Notebook on a two-helix minibinder for a bacterial Hpt domain

The target is an Hpt domain protein from bacteria, a helical domain of the kind that carries phosphate on a histidine in signaling relays. The chemical problem is a mixed surface. Aromatic rings and aliphatic side chains lie close to acids, lysine, arginine, histidine and asparagine, so a binder must bury greasy area without stranding charge or hydrogen-bonding groups. The binder here is a 68-residue minibinder that meets this surface with two helices. Every structure and every binding outcome below is computed; none is a laboratory measurement.

Target sequence: MSEAVVEQIDSSLAELMDRFFSNFAKDLVKMQVVLETRDYENLSRLGHTVKGTGYGYGFRGLGDLGSKLEKAAKDADQKSCQQLINKIEWYLANVHVEFVNE
Starting binder sequence: MFEVQRIVTKFLKRKEKAMLAQVKQLRDAGDEDAADDAEQSFDSFKDYIIMLLDEYLAAQKAKKKAAQ

Backbone model:
């Protein structure tokens, strides 16, 4: 069975989409490094950015994960933060984009 | 090149207008925390898109120069 996650994204963003994924892969690396150094303040700020970016782009699943990461980081919950970073990585590797006109 | 910038800028202006309307509705309802969150979330989103747009435009300019 397909494990595809399909998100509907405004076609205005189509030309930026490859750069979105490339830059977000770098953000994932940053999230992992920040967690490993136990910098929960910065990790919470990264989670907030993921939430806003995810929802703003129309990546609803990413927005939900970013929201949870922000909260887990505020609690300094290392286990939850690690699980959420792993879920964000999986999401980006498995999401399919469907462009729509608004 | 300029077309992508125009399209993305128009999109951002549309989304900002929608965000401001949402923020007003939330503040009118007394939900100041949700209103602040919506503003901060939009600011993060806008900054990220502008960064991507700037990188896209810089790459297009470098590609054009290299082809000369």
């Amino acid at each position: 069975m397909s494990e595809a996650v399909v998100e509907q994204i405004d076609s205005s963003l189509a030309e930026l989409m490859d750069r979105f994924f490339s830059n977000f892969a770098k953000d994932l690396v940053k999230m992992q490094v920040v967690l490993e150094t136990r910098d929960y303040e910065n990790l919470s700020r990264l989670g907030h950015t993921v939430k806003g970016t995810g929802y703003g782009y129309g990546f609803r699943g990413l927005g939900d994960l970013g929201s949870k990461l922000e909260k887990a980081a505020k609690d300094a919950d290392q286990k939850s933060c690690q699980q959420l970073i792993n879920k964000i990585e999986w999401y980006l590797a498995n999401v399919h984009v469907e462009f729509v006109n608004e | 090149m300029f077309e992508v910038q125009r399209i993305v800028t128009k999109f951002l202006k549309r989304k900002e207008k929608a965000m401001l309307a949402q923020v007003k509705q939330l503040r009118d309802a007394g939900d100041e925390d949700a209103a602040d969150d919506a503003e901060q979330s939009f600011d993060s989103f806008k900054d990220y898109i502008i960064m991507l747009l700037d990188e896209y435009l810089a790459a297009q300019k470098a590609k054009k120069k290299a082809a000369q």

In the starting model, helix 1 of the binder lays V4, I7, V8 and F11 against the target's E15, S12, L16 and the D10 to L13 stretch, while R14 forms a salt bridge with the target's D10. Helix 2 brings D37 to K51, and F45, Y48, I49 and L52 to a patch around F20, T53 and Y57. This is the first running best.

The first mutant carries I7L, Y48D and I49A. On helix 1, I7 touches the target's S12. On helix 2, Y48 lies against F20 and T53 and hydrogen-bonds to D27 and the backbone of F24, while I49 rests on Y57. The mutant ranks far worse, and the start stays the running best. The model no longer settles on a placement it trusts, so no new contacts can be read. Loss of greasy bulk at 48 and 49 is a plausible reason, but the three substitutions cannot be separated.

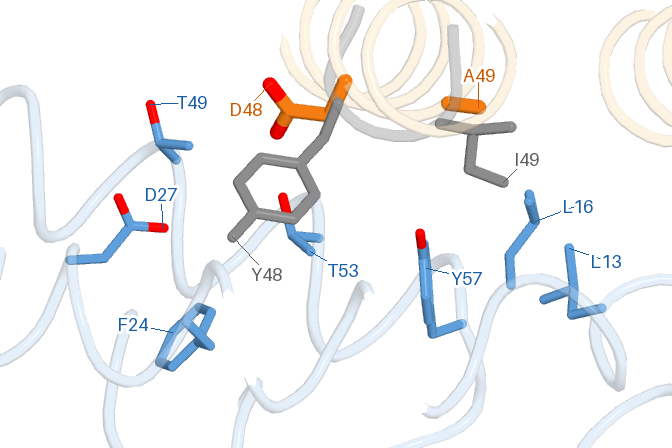
Close-up of Y48D and I49A laid onto the earlier design's pose, near the target's L13, L16, F24, D27, T49, T53 and Y57; old side chains are gray, new ones orange and target residues blue. In every panel, a dashed line is a polar contact in that particular model; the text counts only contacts that most of the models share.

The next mutant is D37S, near the beginning of helix 2, where D37 makes a salt bridge with the target's K51. It is predicted to bind worse and is not kept. S37 makes only slight contact with K51, and the likely reason is simple: serine has no charge to offer a lysine.

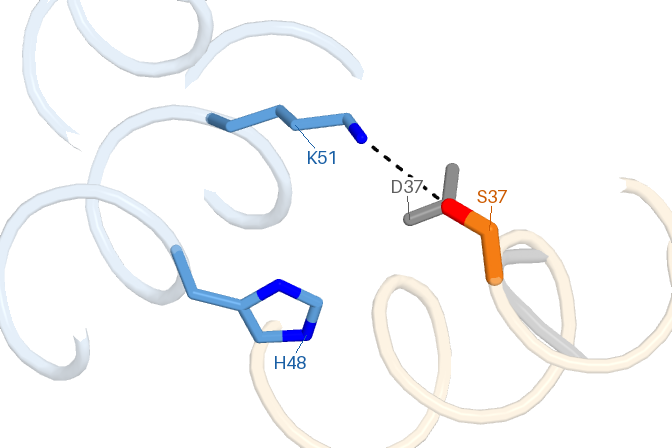
Close-up of D37S with the target's H48 and K51.

K64M changes a residue near the end of helix 2 that has no steady contact with the target. The mutant ranks about the same, so the running best is unchanged. M64 has no steady contact either, which fits a position outside the interface.

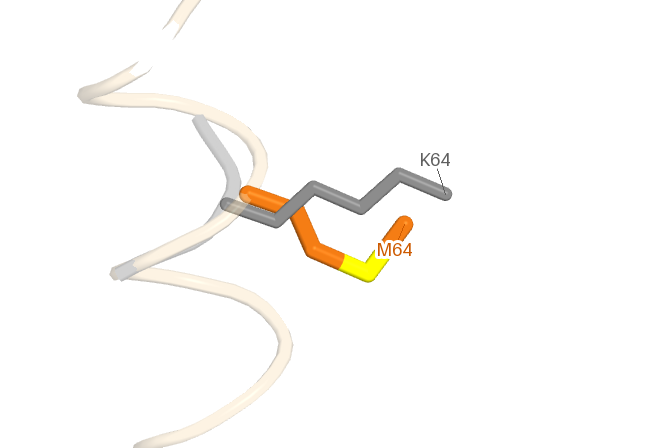
Close-up of K64M, with no target residue close enough to be drawn.

F11Y and Y56W come together. F11, on helix 1, packs against the target's D10, S12 and L13; Y56, on helix 2, packs against L16. The pair is computed to be unfavorable and is set aside. Yet Y11 keeps all three contacts and adds a hydrogen bond to the backbone of G56, and W56 keeps L16 and adds R19. The contacts do not explain the result, a reminder that more contacts need not mean a better predicted binder.

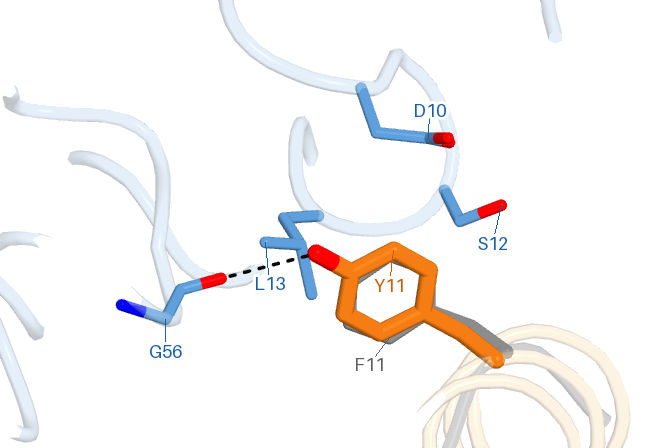
Close-up of F11Y with the target's D10, S12, L13 and G56.

The following mutant combines S44D and L52N, both on helix 2. S44 has only slight contact with the target's H48, T49 and T53, while L52 packs against R19, F20, N23 and Y57. This mutant ranks better and becomes the running best. D44 now hydrogen-bonds to H48 and packs on T49; N52 keeps R19 and hydrogen-bonds to N23 and Y57, giving up its contact with F20. D37 also gains a hydrogen bond to H48. Polar side chains meeting polar partners may be the reason, though the two substitutions are not tested apart.

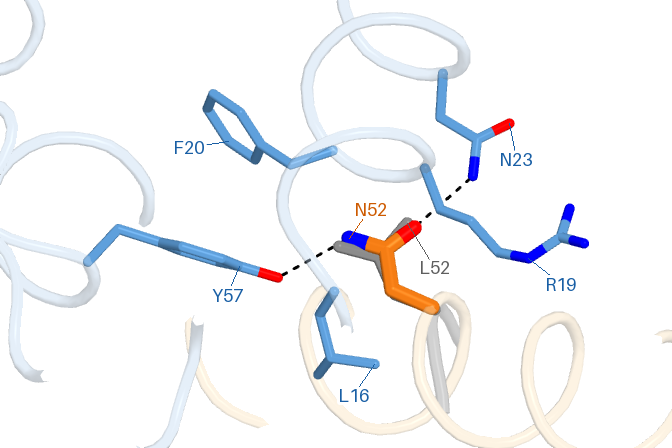
Close-up of L52N with the target's L16, R19, F20, N23 and Y57.

Y48W, I49W and E55Y put three large aromatic side chains on helix 2. In the running best, Y48 packs on the target's F20, D27, T53 and Y57 and hydrogen-bonds to D27 and to the backbone of N23 and F24. I49 packs on L13, L16 and Y57, and E55 packs on R19 and hydrogen-bonds to N23. The mutant is predicted to bind far worse, and the running best stands. No trustworthy placement emerges. Crowding by the added bulk is a reasonable guess, with no way to say which residue matters most.

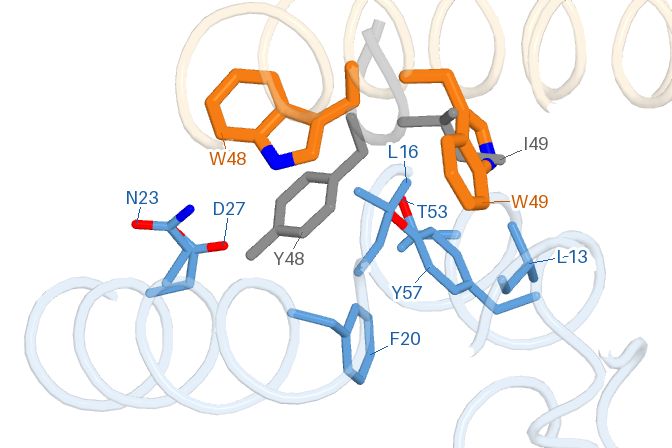
Close-up of Y48W and I49W laid onto the earlier design's pose, near the target's L13, L16, F20, N23, D27, T53 and Y57.

Y48D returns, now alone and beside D44 and N52. The tyrosine it replaces has the wide set of contacts just described. The mutant ranks better and is carried forward. D48 packs on the target's T53 and Y57 and hydrogen-bonds to Y57, but the contacts with F20, N23, F24 and D27 are gone. Elsewhere, D44 gains a hydrogen bond to T49, and N52 trades R19 and N23 for L16. A compact polar group may suit Y57, but the contact list alone would not predict this gain.

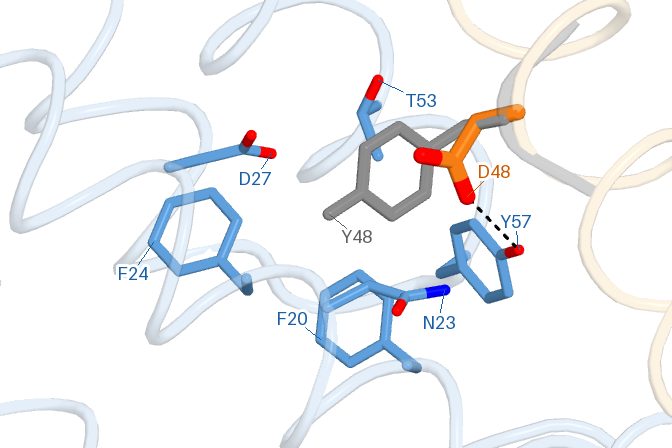
Close-up of Y48D with the target's F20, N23, F24, D27, T53 and Y57.

F11E and D48S are made together. F11 packs on the target's D10, S12 and L13; D48 packs on T53 and Y57 and hydrogen-bonds to Y57. The result is computed to be far more unfavorable, and the mutant is dropped. S48 still packs on and hydrogen-bonds to Y57, while E11 sits near D10 and R14 loses its salt bridge with that same aspartate. Repulsion between E11 and D10 is the likeliest reason, though the pair is not separated.

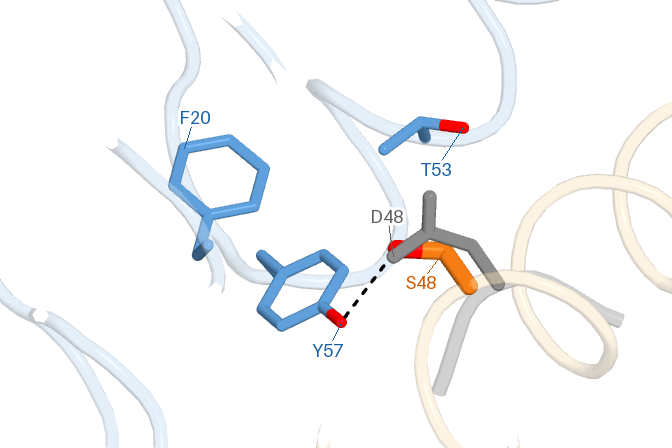
Close-up of D48S with the target's F20, T53 and Y57.

D37F and L53A follow, both on helix 2. D37 hydrogen-bonds to the target's H48 and pairs with K51, although E70 brings a like charge close; L53 has only slight contact with L16. This mutant ranks far worse and is not kept. The model gives no placement to rely on. Phenylalanine cannot pair with K51's charge, which agrees with the earlier result for D37S, but L53A may contribute.

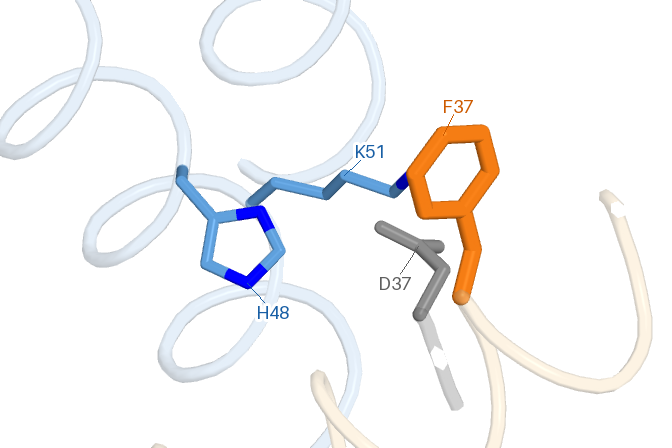
Close-up of D37F with the target's H48 and K51.

D44Y and Y56I come next. D44 hydrogen-bonds to the target's H48 and T49 and packs on T49; Y56 packs on E15 and L16. The mutant is predicted to bind far worse, leaving the running best in place. Y44 packs on H48 and T49 without the hydrogen bonds, and I56 keeps L16 but not E15. Loss of polar pairing at 44 and of aromatic bulk at 56 could each matter.

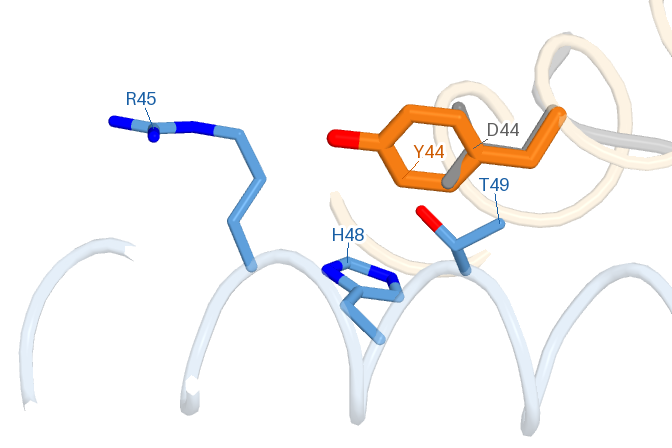
Close-up of D44Y with the target's R45, H48 and T49.

E3R, I7L and I50T are introduced as a set. I7 packs on the target's S12, while E3 on helix 1 and I50 on helix 2 have no steady target contact. The set ranks better and is the new running best. L7 still packs on S12, and R3 and T50 remain without steady contacts. K15 gains packing on G56 and N52 on R19, while F11 loses S12. These small shifts do not clearly explain the gain, and no single substitution can claim it.

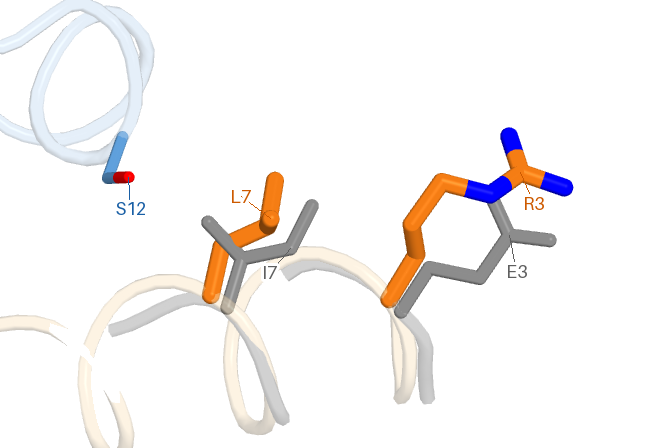
Close-up of I7L and E3R with the target's S12.

D48Q and I49A are neighbors on helix 2. D48 packs on the target's T53 and Y57 and hydrogen-bonds to Y57, despite the like charge of D27 nearby; I49 packs on L16 and Y57. The mutant ranks far worse and is left behind. Again there is no dependable placement. Alanine offers less greasy surface to L16 and Y57, a plausible reason, but Q48 cannot be cleared.

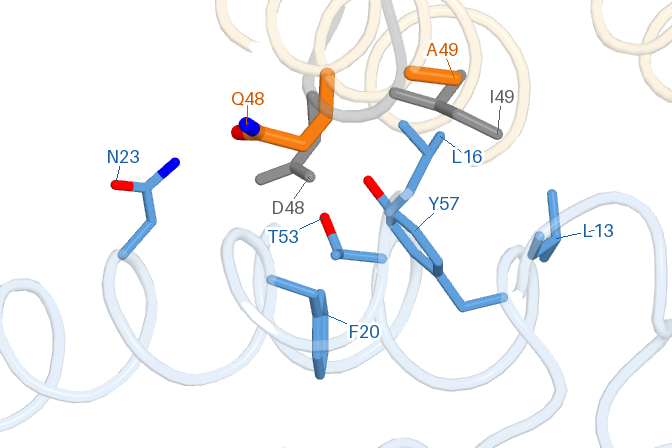
Close-up of D48Q and I49A laid onto the earlier design's pose, near the target's L13, L16, F20, N23, T53 and Y57.

F45V and E55D are paired on helix 2. F45 packs on the target's G56 and Y57; E55 packs on R19 and hydrogen-bonds to N23. The pair is computed to be unfavorable and is not adopted. V45 touches T53, G56 and Y57, while D55 keeps R19 but loses its hydrogen bond to N23. D44 also loses H48, and I49 loses L16. Valine's smaller, non-aromatic side chain may cover Y57 less well.

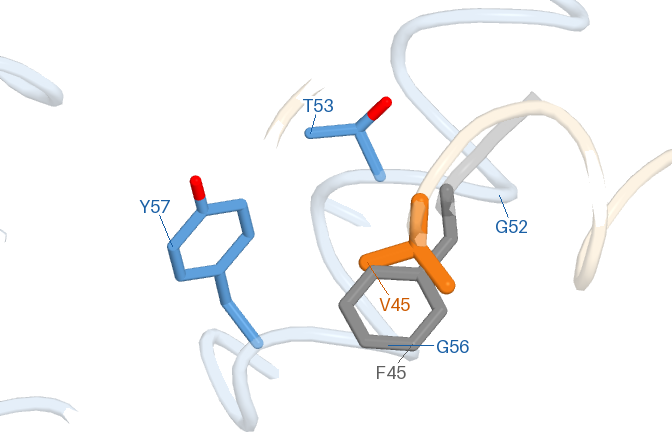
Close-up of F45V with the target's G52, T53, G56 and Y57.

D37N and N52Y are tried together. D37 hydrogen-bonds to the target's H48 and pairs with K51; N52 packs on L16 and R19 and hydrogen-bonds to Y57 and the backbone of L16. The mutant ranks far worse, so the running best holds. The binder takes a different pose, in which N37 has no steady contact and Y52 packs on K30. Losing the charge at 37 and adding bulk at 52 may both disfavor the old arrangement.

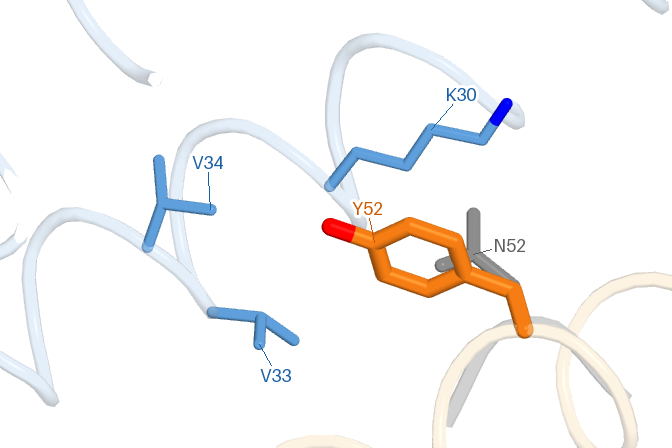
Close-up of N52Y, with the old binder laid onto the new pose, near the target's K30, V33 and V34.

E55I replaces the helix 2 glutamate that packs on the target's R19 and hydrogen-bonds to N23. It ranks about the same and is not carried forward. I55 keeps R19 and loses N23, while D48 gains a hydrogen bond to N23. That replacement may offset the loss.

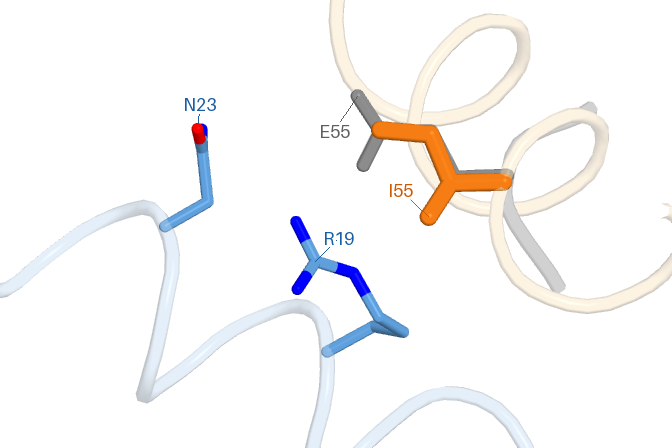
Close-up of E55I with the target's R19 and N23.

L7V trims the helix 1 leucine that packs on the target's S12. The prediction is essentially level, and the running best remains. V7 also packs on S12, so either aliphatic side chain seems adequate here.

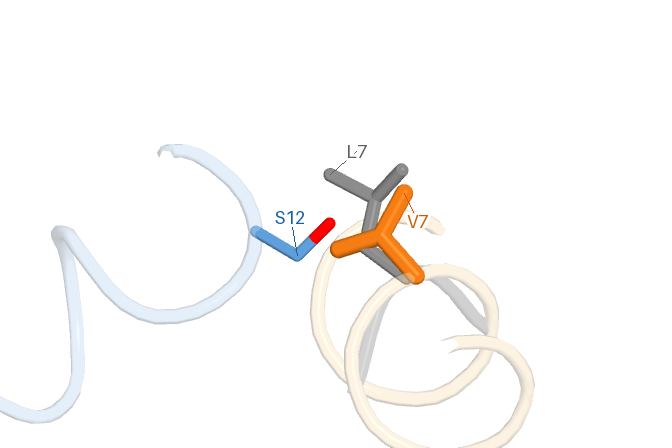
Close-up of L7V with the target's S12.

The overall best is therefore the mutant that added E3R, I7L and I50T to S44D, L52N and Y48D. It ranks far better than the start, and its modelled interface is confident.

Final binder sequence: MFRVQRLVTKFLKRKEKAMLAQVKQLRDAGDEDAADDAEQSFDDFKDDITMNLDEYLAAQKAKKKAAQ

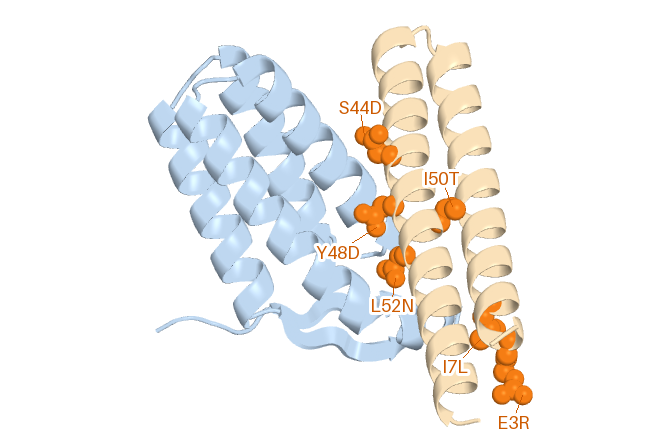
The whole final complex, with the target in pale blue, the binder in pale orange and the side chains that differ from the start as orange spheres.

The predictions favor a binder that divides its work between two helices. On helix 1, they favor a small aliphatic residue at 7 beside S12, and an uncharged aromatic at 11 beside D10 and L13, with R14 answering D10's charge; an acid at 11 is best avoided, though it was tried only alongside D48S. On helix 2, an acid at 37 is the best-supported choice: serine alone ranks worse, and phenylalanine and asparagine do worse still in company. Aspartate at 44, facing H48 and T49, and asparagine at 52, near R19 and Y57, are favored as a pair, and tyrosine at either place appears only in mutants that rank far worse. Aspartate at 48 improves on tyrosine by itself once 44 and 52 are polar. Isoleucine at 49 and phenylalanine at 45 supply greasy cover for Y57; alanine or tryptophan at 49 and valine at 45 look unpromising, always with other changes present. Y56 is best left alone on present evidence, while 55 tolerates isoleucine and 64 hardly matters. Above all, the predictions favor matching charge and polarity around a modest greasy core, rather than adding bulk or counting contacts.